Designing a minibinder against a Campylobacter aminotransferase

A glutamate on a target loop stands out at this site, drawing salt bridges from three arginines of the starting binder. The target is a DegT/DnrJ/EryC1/StrS family aminotransferase from Campylobacter sp. RM10537, possibly one domain of it. All structures and binding outcomes here are computed, not measured.

Target sequence: MNPYVEKRLNQLDYICKKRQENMQIYQKFLQHKFILHPEPNLKSIAWRYTFRYLGDREKLLERLRKVGIDCSSWYLPSHLIFEGKNQKNSEILSKELINLWCDEKMSKEQIKDNINIILSLL

Starting binder, 65 residues: SIEMQIRLAKRLAATVGQELEIRRVSEDTLRVILIFGDERWYTNIPEDEFMEYIMELYEILKARQ

Predicted starting complex, target first:
Amino acid sequence: MNPYVEKRLNQLDYICKKRQENMQIYQKFLQHKFILHPEPNLKSIAWRYTFRYLGDREKLLERLRKVGIDCSSWYLPSHLIFEGKNQKNSEILSKELINLWCDEKMSKEQIKDNINIILSLL
Amino acid sequence: SIEMQIRLAKRLAATVGQELEIRRVSEDTLRVILIFGDERWYTNIPEDEFMEYIMELYEILKARQ
């Protein structure tokens, strides 16, 4: 294998592993009765961790943004957007989903700090 | 009678259209799994808070009917 290609593949493996580790930290430690985690977590393959919040989602988003936590509600699965027969499910998820930044540059300490802040604002 | 509580929880959730799966994940903790189409969403609840949680969940889901 070309050494340059092998180096690029090793870098990609590190990025994917680090993102998976960071997602697992959120899934393991962001625990509250009104926070729902996906099972299995493998459905989240991007640089964001997605969970559902059964409380006042808009108020939580506002609070998180004020303290500088990068969050959003706009990365819905594309099949929910195009499924007219599942309009009720899409409407429910649009009111509950929260996405947290979860890329490979975040340390375990940063993620745990974010978790503590989120749990304090519920 | 945690077995009776689990049966009641599934019946209550079914009345508001929510299928539940409940699994023990430790000596004192249950995982409540909400089946949502082909997706599964969960939270872990202390066993001694389980029925209180189920009643709170039921009221949330009922209000969204």

That glutamate is target Glu39. The binder's third strand runs alongside it and pairs with target His37, while the binder's second helix meets target Lys33, Phe34 and Glu96. Each step mutates the reference, the best design so far, and is compared with it.

Step 1. What do Leu34→Phe in the binder's second strand and Gly37→Asp in the following loop do?

Prediction: The design ranks higher and becomes the reference. Leucine touched only target Leu36, whereas the larger ring also reaches Leu54. Asp37 hydrogen-bonds to target Asn89, where glycine made no lasting contact. Either addition could explain the gain.

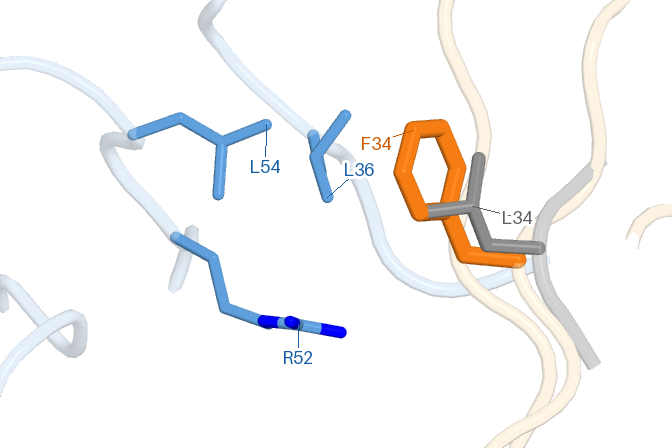
Leu34→Phe beside target Leu36, Arg52 and Leu54, with the old side chain gray, the new one orange and target residues blue. Dashes in these pictures mark polar contacts in a single prediction; a bond that most other predictions lack is treated as absent in the text.

Step 2. How does the binder fare with Phe34→Met and, in its second helix, Ile60→Ser?

Prediction: Predicted binding is far weaker, so the reference stays. Methionine keeps target Leu36 but misses Leu54, and small, polar serine gives up isoleucine's contact with target Phe34. Both probably thin the hydrophobic packing.

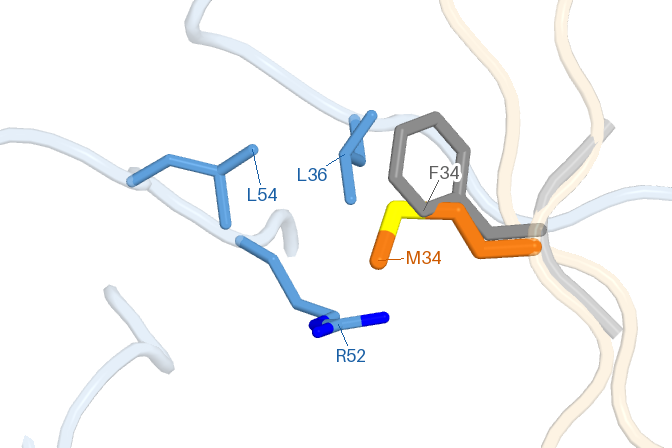
Phe34→Met near target Leu36, Arg52 and Leu54.

Step 3. What follows from Phe36→Asn in the second strand and Glu39→Gln in the third?

Prediction: Predicted affinity rises, and both mutations carry forward. Phe36 lay against target Asn89, Ile92 and Leu93; asparagine instead hydrogen-bonds to Arg52 and Asn89, suggesting that this spot suits a small amide. Binder Gln39 loses glutamate's salt bridge to target Lys85 and only grazes Leu93.

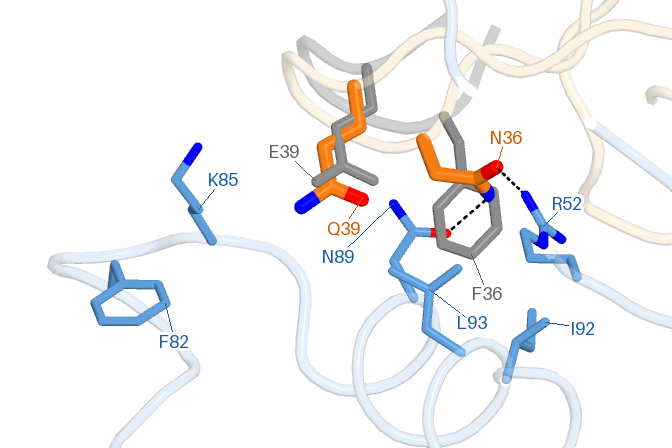
Phe36→Asn and Glu39→Gln near target Arg52, Lys85, Asn89 and Leu93.

Step 4. What about Tyr53→Phe and Leu57→Val, both in the second helix?

Prediction: This is a better predicted binder and the new reference. Phe53 still rests on target Lys33 and Phe34, without tyrosine's hydrogen bond to the Lys33 backbone. Valine, like leucine, just brushes target Leu54. Binder Thr43 now bonds to the Lys33 backbone and Gln18 to target Arg52, so the benefit may be indirect.

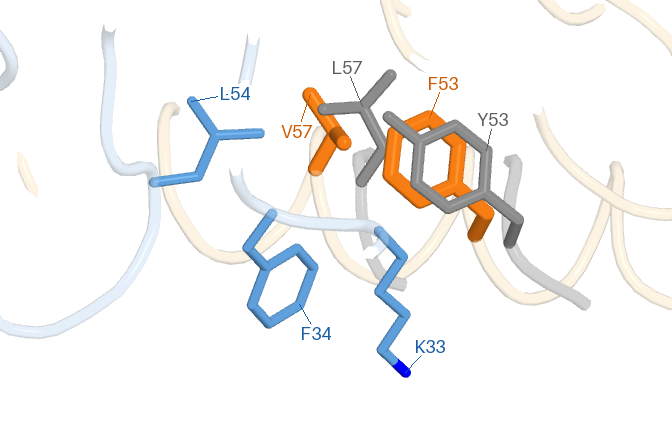
Tyr53→Phe and Leu57→Val beside target Lys33, Phe34 and Leu54.

Step 5. What happens with Arg40→Leu in the third strand and Glu56→Thr in the second helix?

Prediction: The design ranks far lower and is dropped. Arg40 formed a salt bridge with target Glu39, and Glu56 one with target Lys33. Neither replacement is charged, a plausible cause, but the variant has no reliable pose from which to read contacts.

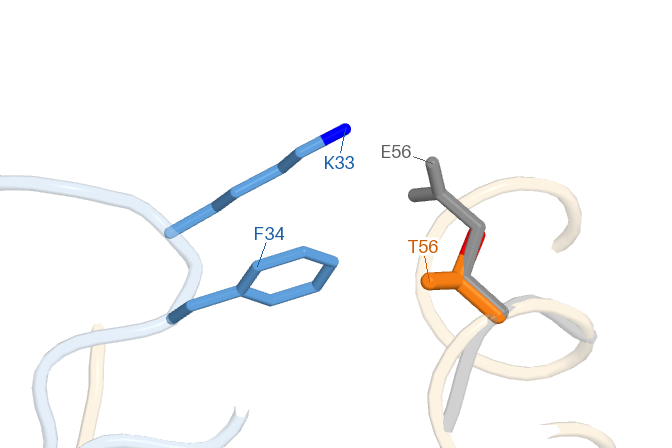
Glu56→Thr near target Lys33 and Phe34, with the variant overlaid on the reference pose.

Step 6. How do the third-strand mutations Gln39→Arg and Tyr42→Asp compare?

Prediction: They give a much poorer predicted binder and are discarded. Gln39 made little contact, while Tyr42 hydrogen-bonded to target Gln27 and covered His37, Pro38 and Glu39. Aspartate might repel that glutamate, though the variant's placement is too uncertain to tell.

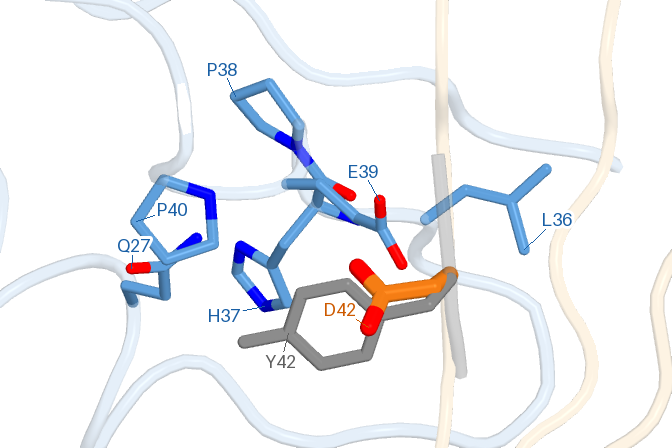
Tyr42→Asp near target Gln27, His37, Pro38 and Glu39, with the variant overlaid on the reference pose.

Step 7. What comes of Trp41→Phe and Ile45→Tyr, along the same strand?

Prediction: Predicted affinity falls, and the reference stands. Phenylalanine retains tryptophan's contacts with target Leu36, His37, Pro38, Arg52 and Leu97, and adds Phe51. Tyr45 touches target Lys33, as isoleucine did, and bonds to its backbone. However, binder Thr43 loses its bonds to the target's His32 and Lys33 backbone, which may outweigh these additions.

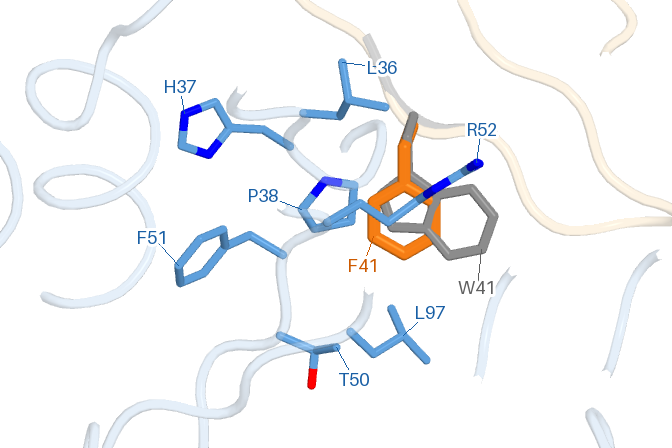
Trp41→Phe among target Leu36, His37, Pro38, Arg52 and Leu97.

Step 8. What is the effect of Ala13→Leu in the first helix with Gln39→Glu?

Prediction: The ranking is about level, and neither is kept. Position 13 stays off the target, and either residue at binder position 39 only skims target Leu93. Since restoring glutamate matters little, Asn36 is the likelier source of the gain in step 3.

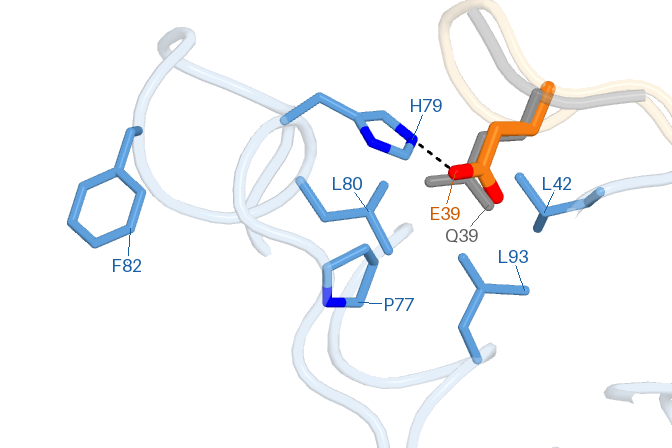
Gln39→Glu near target Leu80, Phe82 and Leu93.

Step 9. And Met4→Glu in the first helix with Phe53→Tyr?

Prediction: Predicted binding is essentially unchanged, as is the reference. Neither residue at position 4 engages the target. Tyr53 keeps the ring's packing and regains its bond to the target's Lys33 backbone as Thr43 loses its own, so either ring seems acceptable.

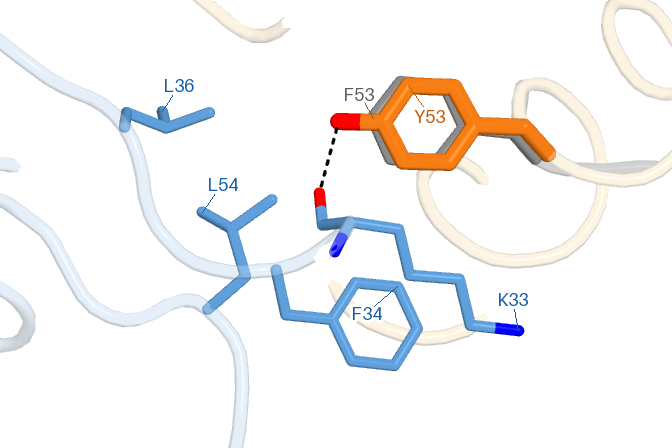
Phe53→Tyr beside target Lys33 and Phe34.

Step 10. What do Arg23→His in the first strand and Tyr42→Gly do?

Prediction: The design ranks about the same and is not adopted. Binder positions 23 and 40 both lose their salt bridges to target Glu39. Glycine sheds all of tyrosine's side-chain contacts but preserves the backbone pairing with target His37. The contacts do not explain why so much loss costs so little.

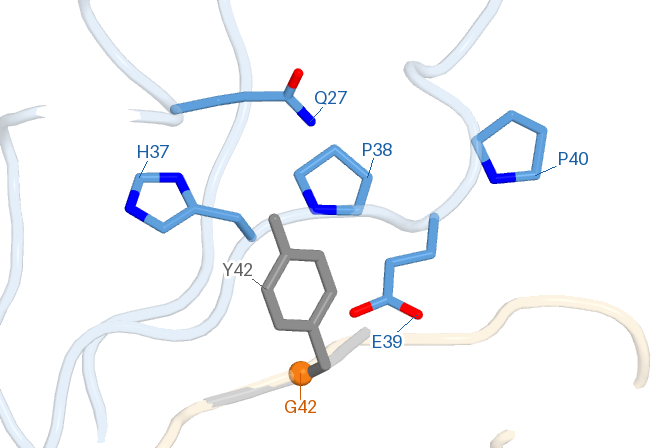
Tyr42→Gly beside target Gln27, His37, Pro38 and Glu39.

Step 11. Where do Arg40→Ser and Phe53→Arg leave the design?

Prediction: Predicted affinity falls sharply, and both are rejected. Serine keeps the backbone pairing with target Glu39 but not the salt bridge. Arg53 loses the ring's contact with target Phe34 and brings positive charge near Lys33. Because step 10 tolerated losing that salt bridge, position 53 may matter more.

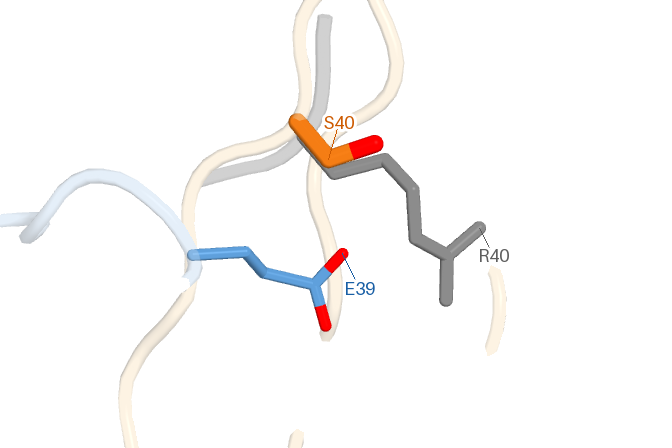
Arg40→Ser beside target Glu39.

Step 12. What results from Gly17→Lys, in a binder loop, and Asn36→Tyr?

Prediction: Predicted binding is much weaker, leaving the reference in place. Glycine lightly touched target Lys88, Asn89 and Ile92; lysine makes no lasting contact. Tyr36 lies on target Asn89, Ile92 and Leu93 but lacks asparagine's hydrogen bonds. Binder Gln18 also loses its bond to target Arg52, suggesting a disrupted polar network.

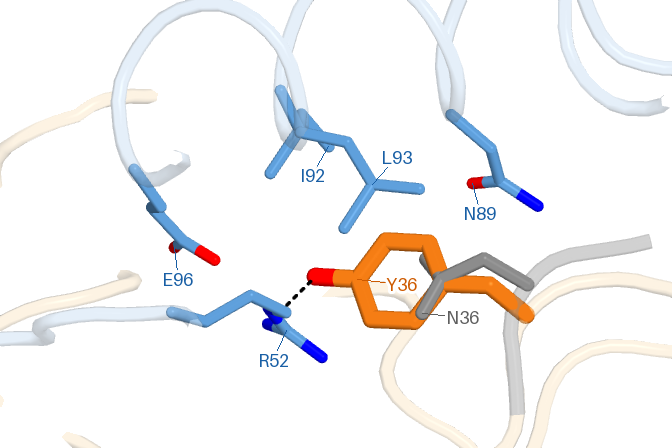
Asn36→Tyr among target Arg52, Asn89, Ile92 and Leu93.

Step 13. How do Gln39→Tyr and Thr43→Val perform in the third strand?

Prediction: The variant ranks lower and is set aside. Tyr39 trades a glancing contact with target Leu93 for packing on Leu42. Valine resembles threonine in shape and still touches target Leu36, but has no hydroxyl for the His32 and Lys33 backbone, the likelier cost.

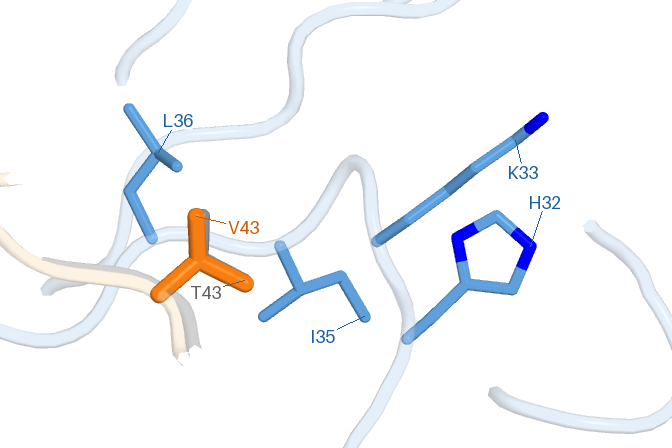
Thr43→Val beside target His32, Lys33 and Leu36.

Step 14. What if Thr43→Val comes with Phe34→Ile?

Prediction: This is a far poorer predicted binder, so the reference holds. Valine again forfeits threonine's hydrogen bonds, and isoleucine touches target Leu36 without reaching Leu54. The steeper drop than in step 13 is consistent with a role for the ring at binder position 34.

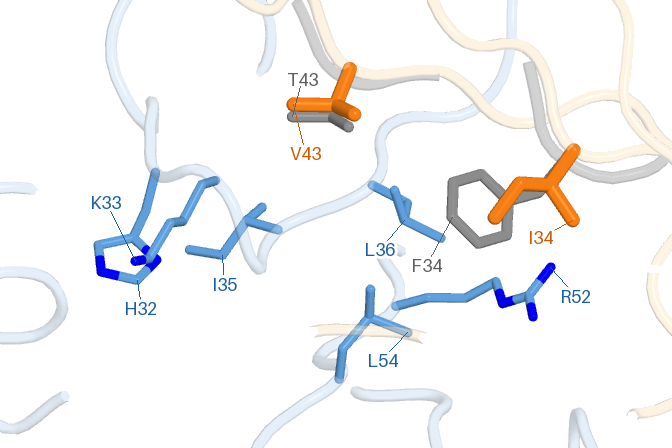
Thr43→Val and Phe34→Ile near target His32, Lys33, Leu36 and Leu54.

Step 15. What do Gly17→Met and Asn36→Leu bring?

Prediction: The design ranks much lower and is not kept. Methionine loses glycine's light contacts. Leucine, though close to asparagine in size, merely rests on target Arg52, and binder Gln18 and Asp37 lose hydrogen bonds too. Polarity at position 36 seems important, but as in step 12, replacing Gly17 could share the blame.

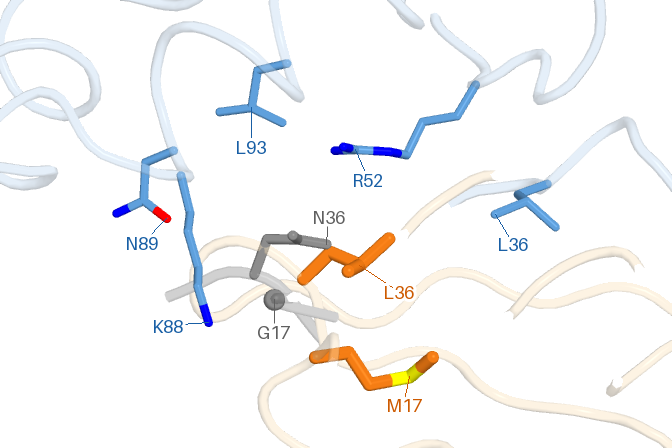
Asn36→Leu and Gly17→Met near target Arg52, Lys88 and Asn89.

Step 16. What is the outcome of Asp37→Asn and Thr43→Ile?

Prediction: Predicted affinity drops steeply, and neither carries forward. Neutral Asn37 keeps the bond to the target's Asn86 backbone, but bonds to Ser90 instead of Asn89 and leaves Lys85. Ile43 packs on target Lys33 and Leu36 without threonine's bonds, while binder Ile45 and Phe53 lose their packing on that loop. Both mutations may contribute.

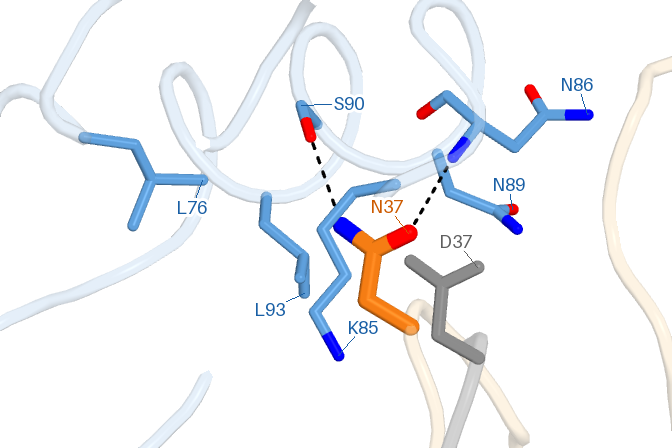
Asp37→Asn among target Lys85, Asn86, Asn89 and Ser90.

Step 17. What happens when Phe34→Met is paired with Tyr42→Gln?

Prediction: Predicted binding is weaker, and the reference remains. Methionine touches target Leu36 and Arg52 but again misses Leu54. Glutamine retains only the backbone pairing with target His37. As glycine was tolerated at position 42, losing binder Phe34 is the likelier cause.

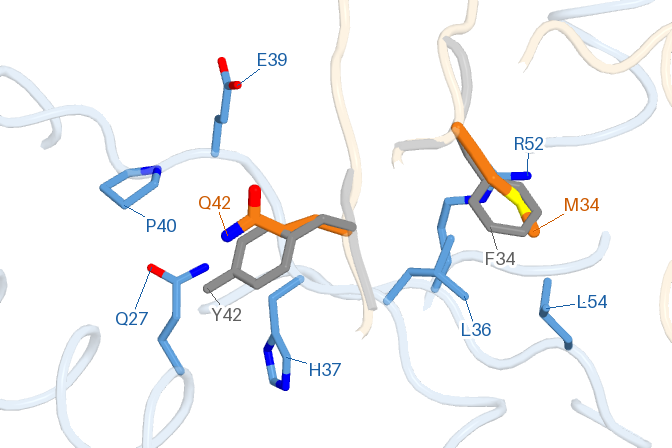
Tyr42→Gln and Phe34→Met near target Gln27, Leu36, His37 and Leu54.

The best design is the one from step 4, carrying Leu34→Phe, Phe36→Asn, Gly37→Asp, Glu39→Gln, Tyr53→Phe and Leu57→Val. It ranks far higher than the start, with a confidently modelled interface.

Final binder: SIEMQIRLAKRLAATVGQELEIRRVSEDTLRVIFINDDQRWYTNIPEDEFMEFIMEVYEILKARQ

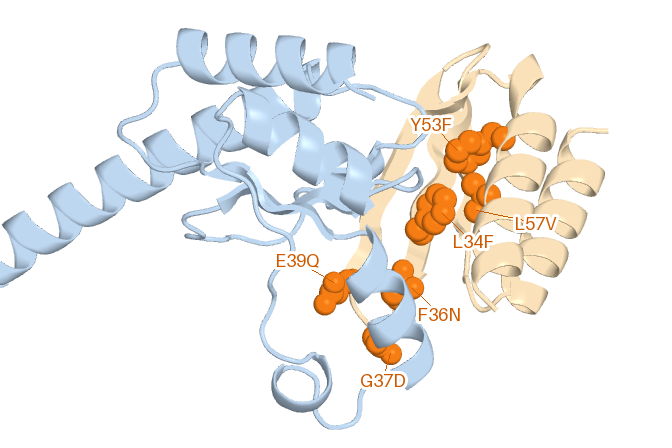
The final complex, with the target pale blue, the binder pale orange and side chains that differ from the start as orange spheres.

Because mutations came in pairs, individual preferences are inferences. The predictions favor a binder strand paired with target His37 and Glu39, with Trp41 packed against Leu36 and Pro38, and Thr43 offering a hydroxyl to the His32 and Lys33 backbone. They favor phenylalanine at binder position 34, spanning target Leu36 and Leu54, and an aromatic ring at 53 plus Ile60 against target Phe34. Around target Arg52 and Asn89, they favor small polar side chains, binder Asn36 and Asp37. Binder Arg40 and Glu56 complement target Glu39 and Lys33, and are safest not removed together.

The predictions argue against hydrophobic residues at binder positions 36 and 43, nonaromatic ones at 34 and 53, and possibly serine at 60, bulk at 17 or negative charge at 42.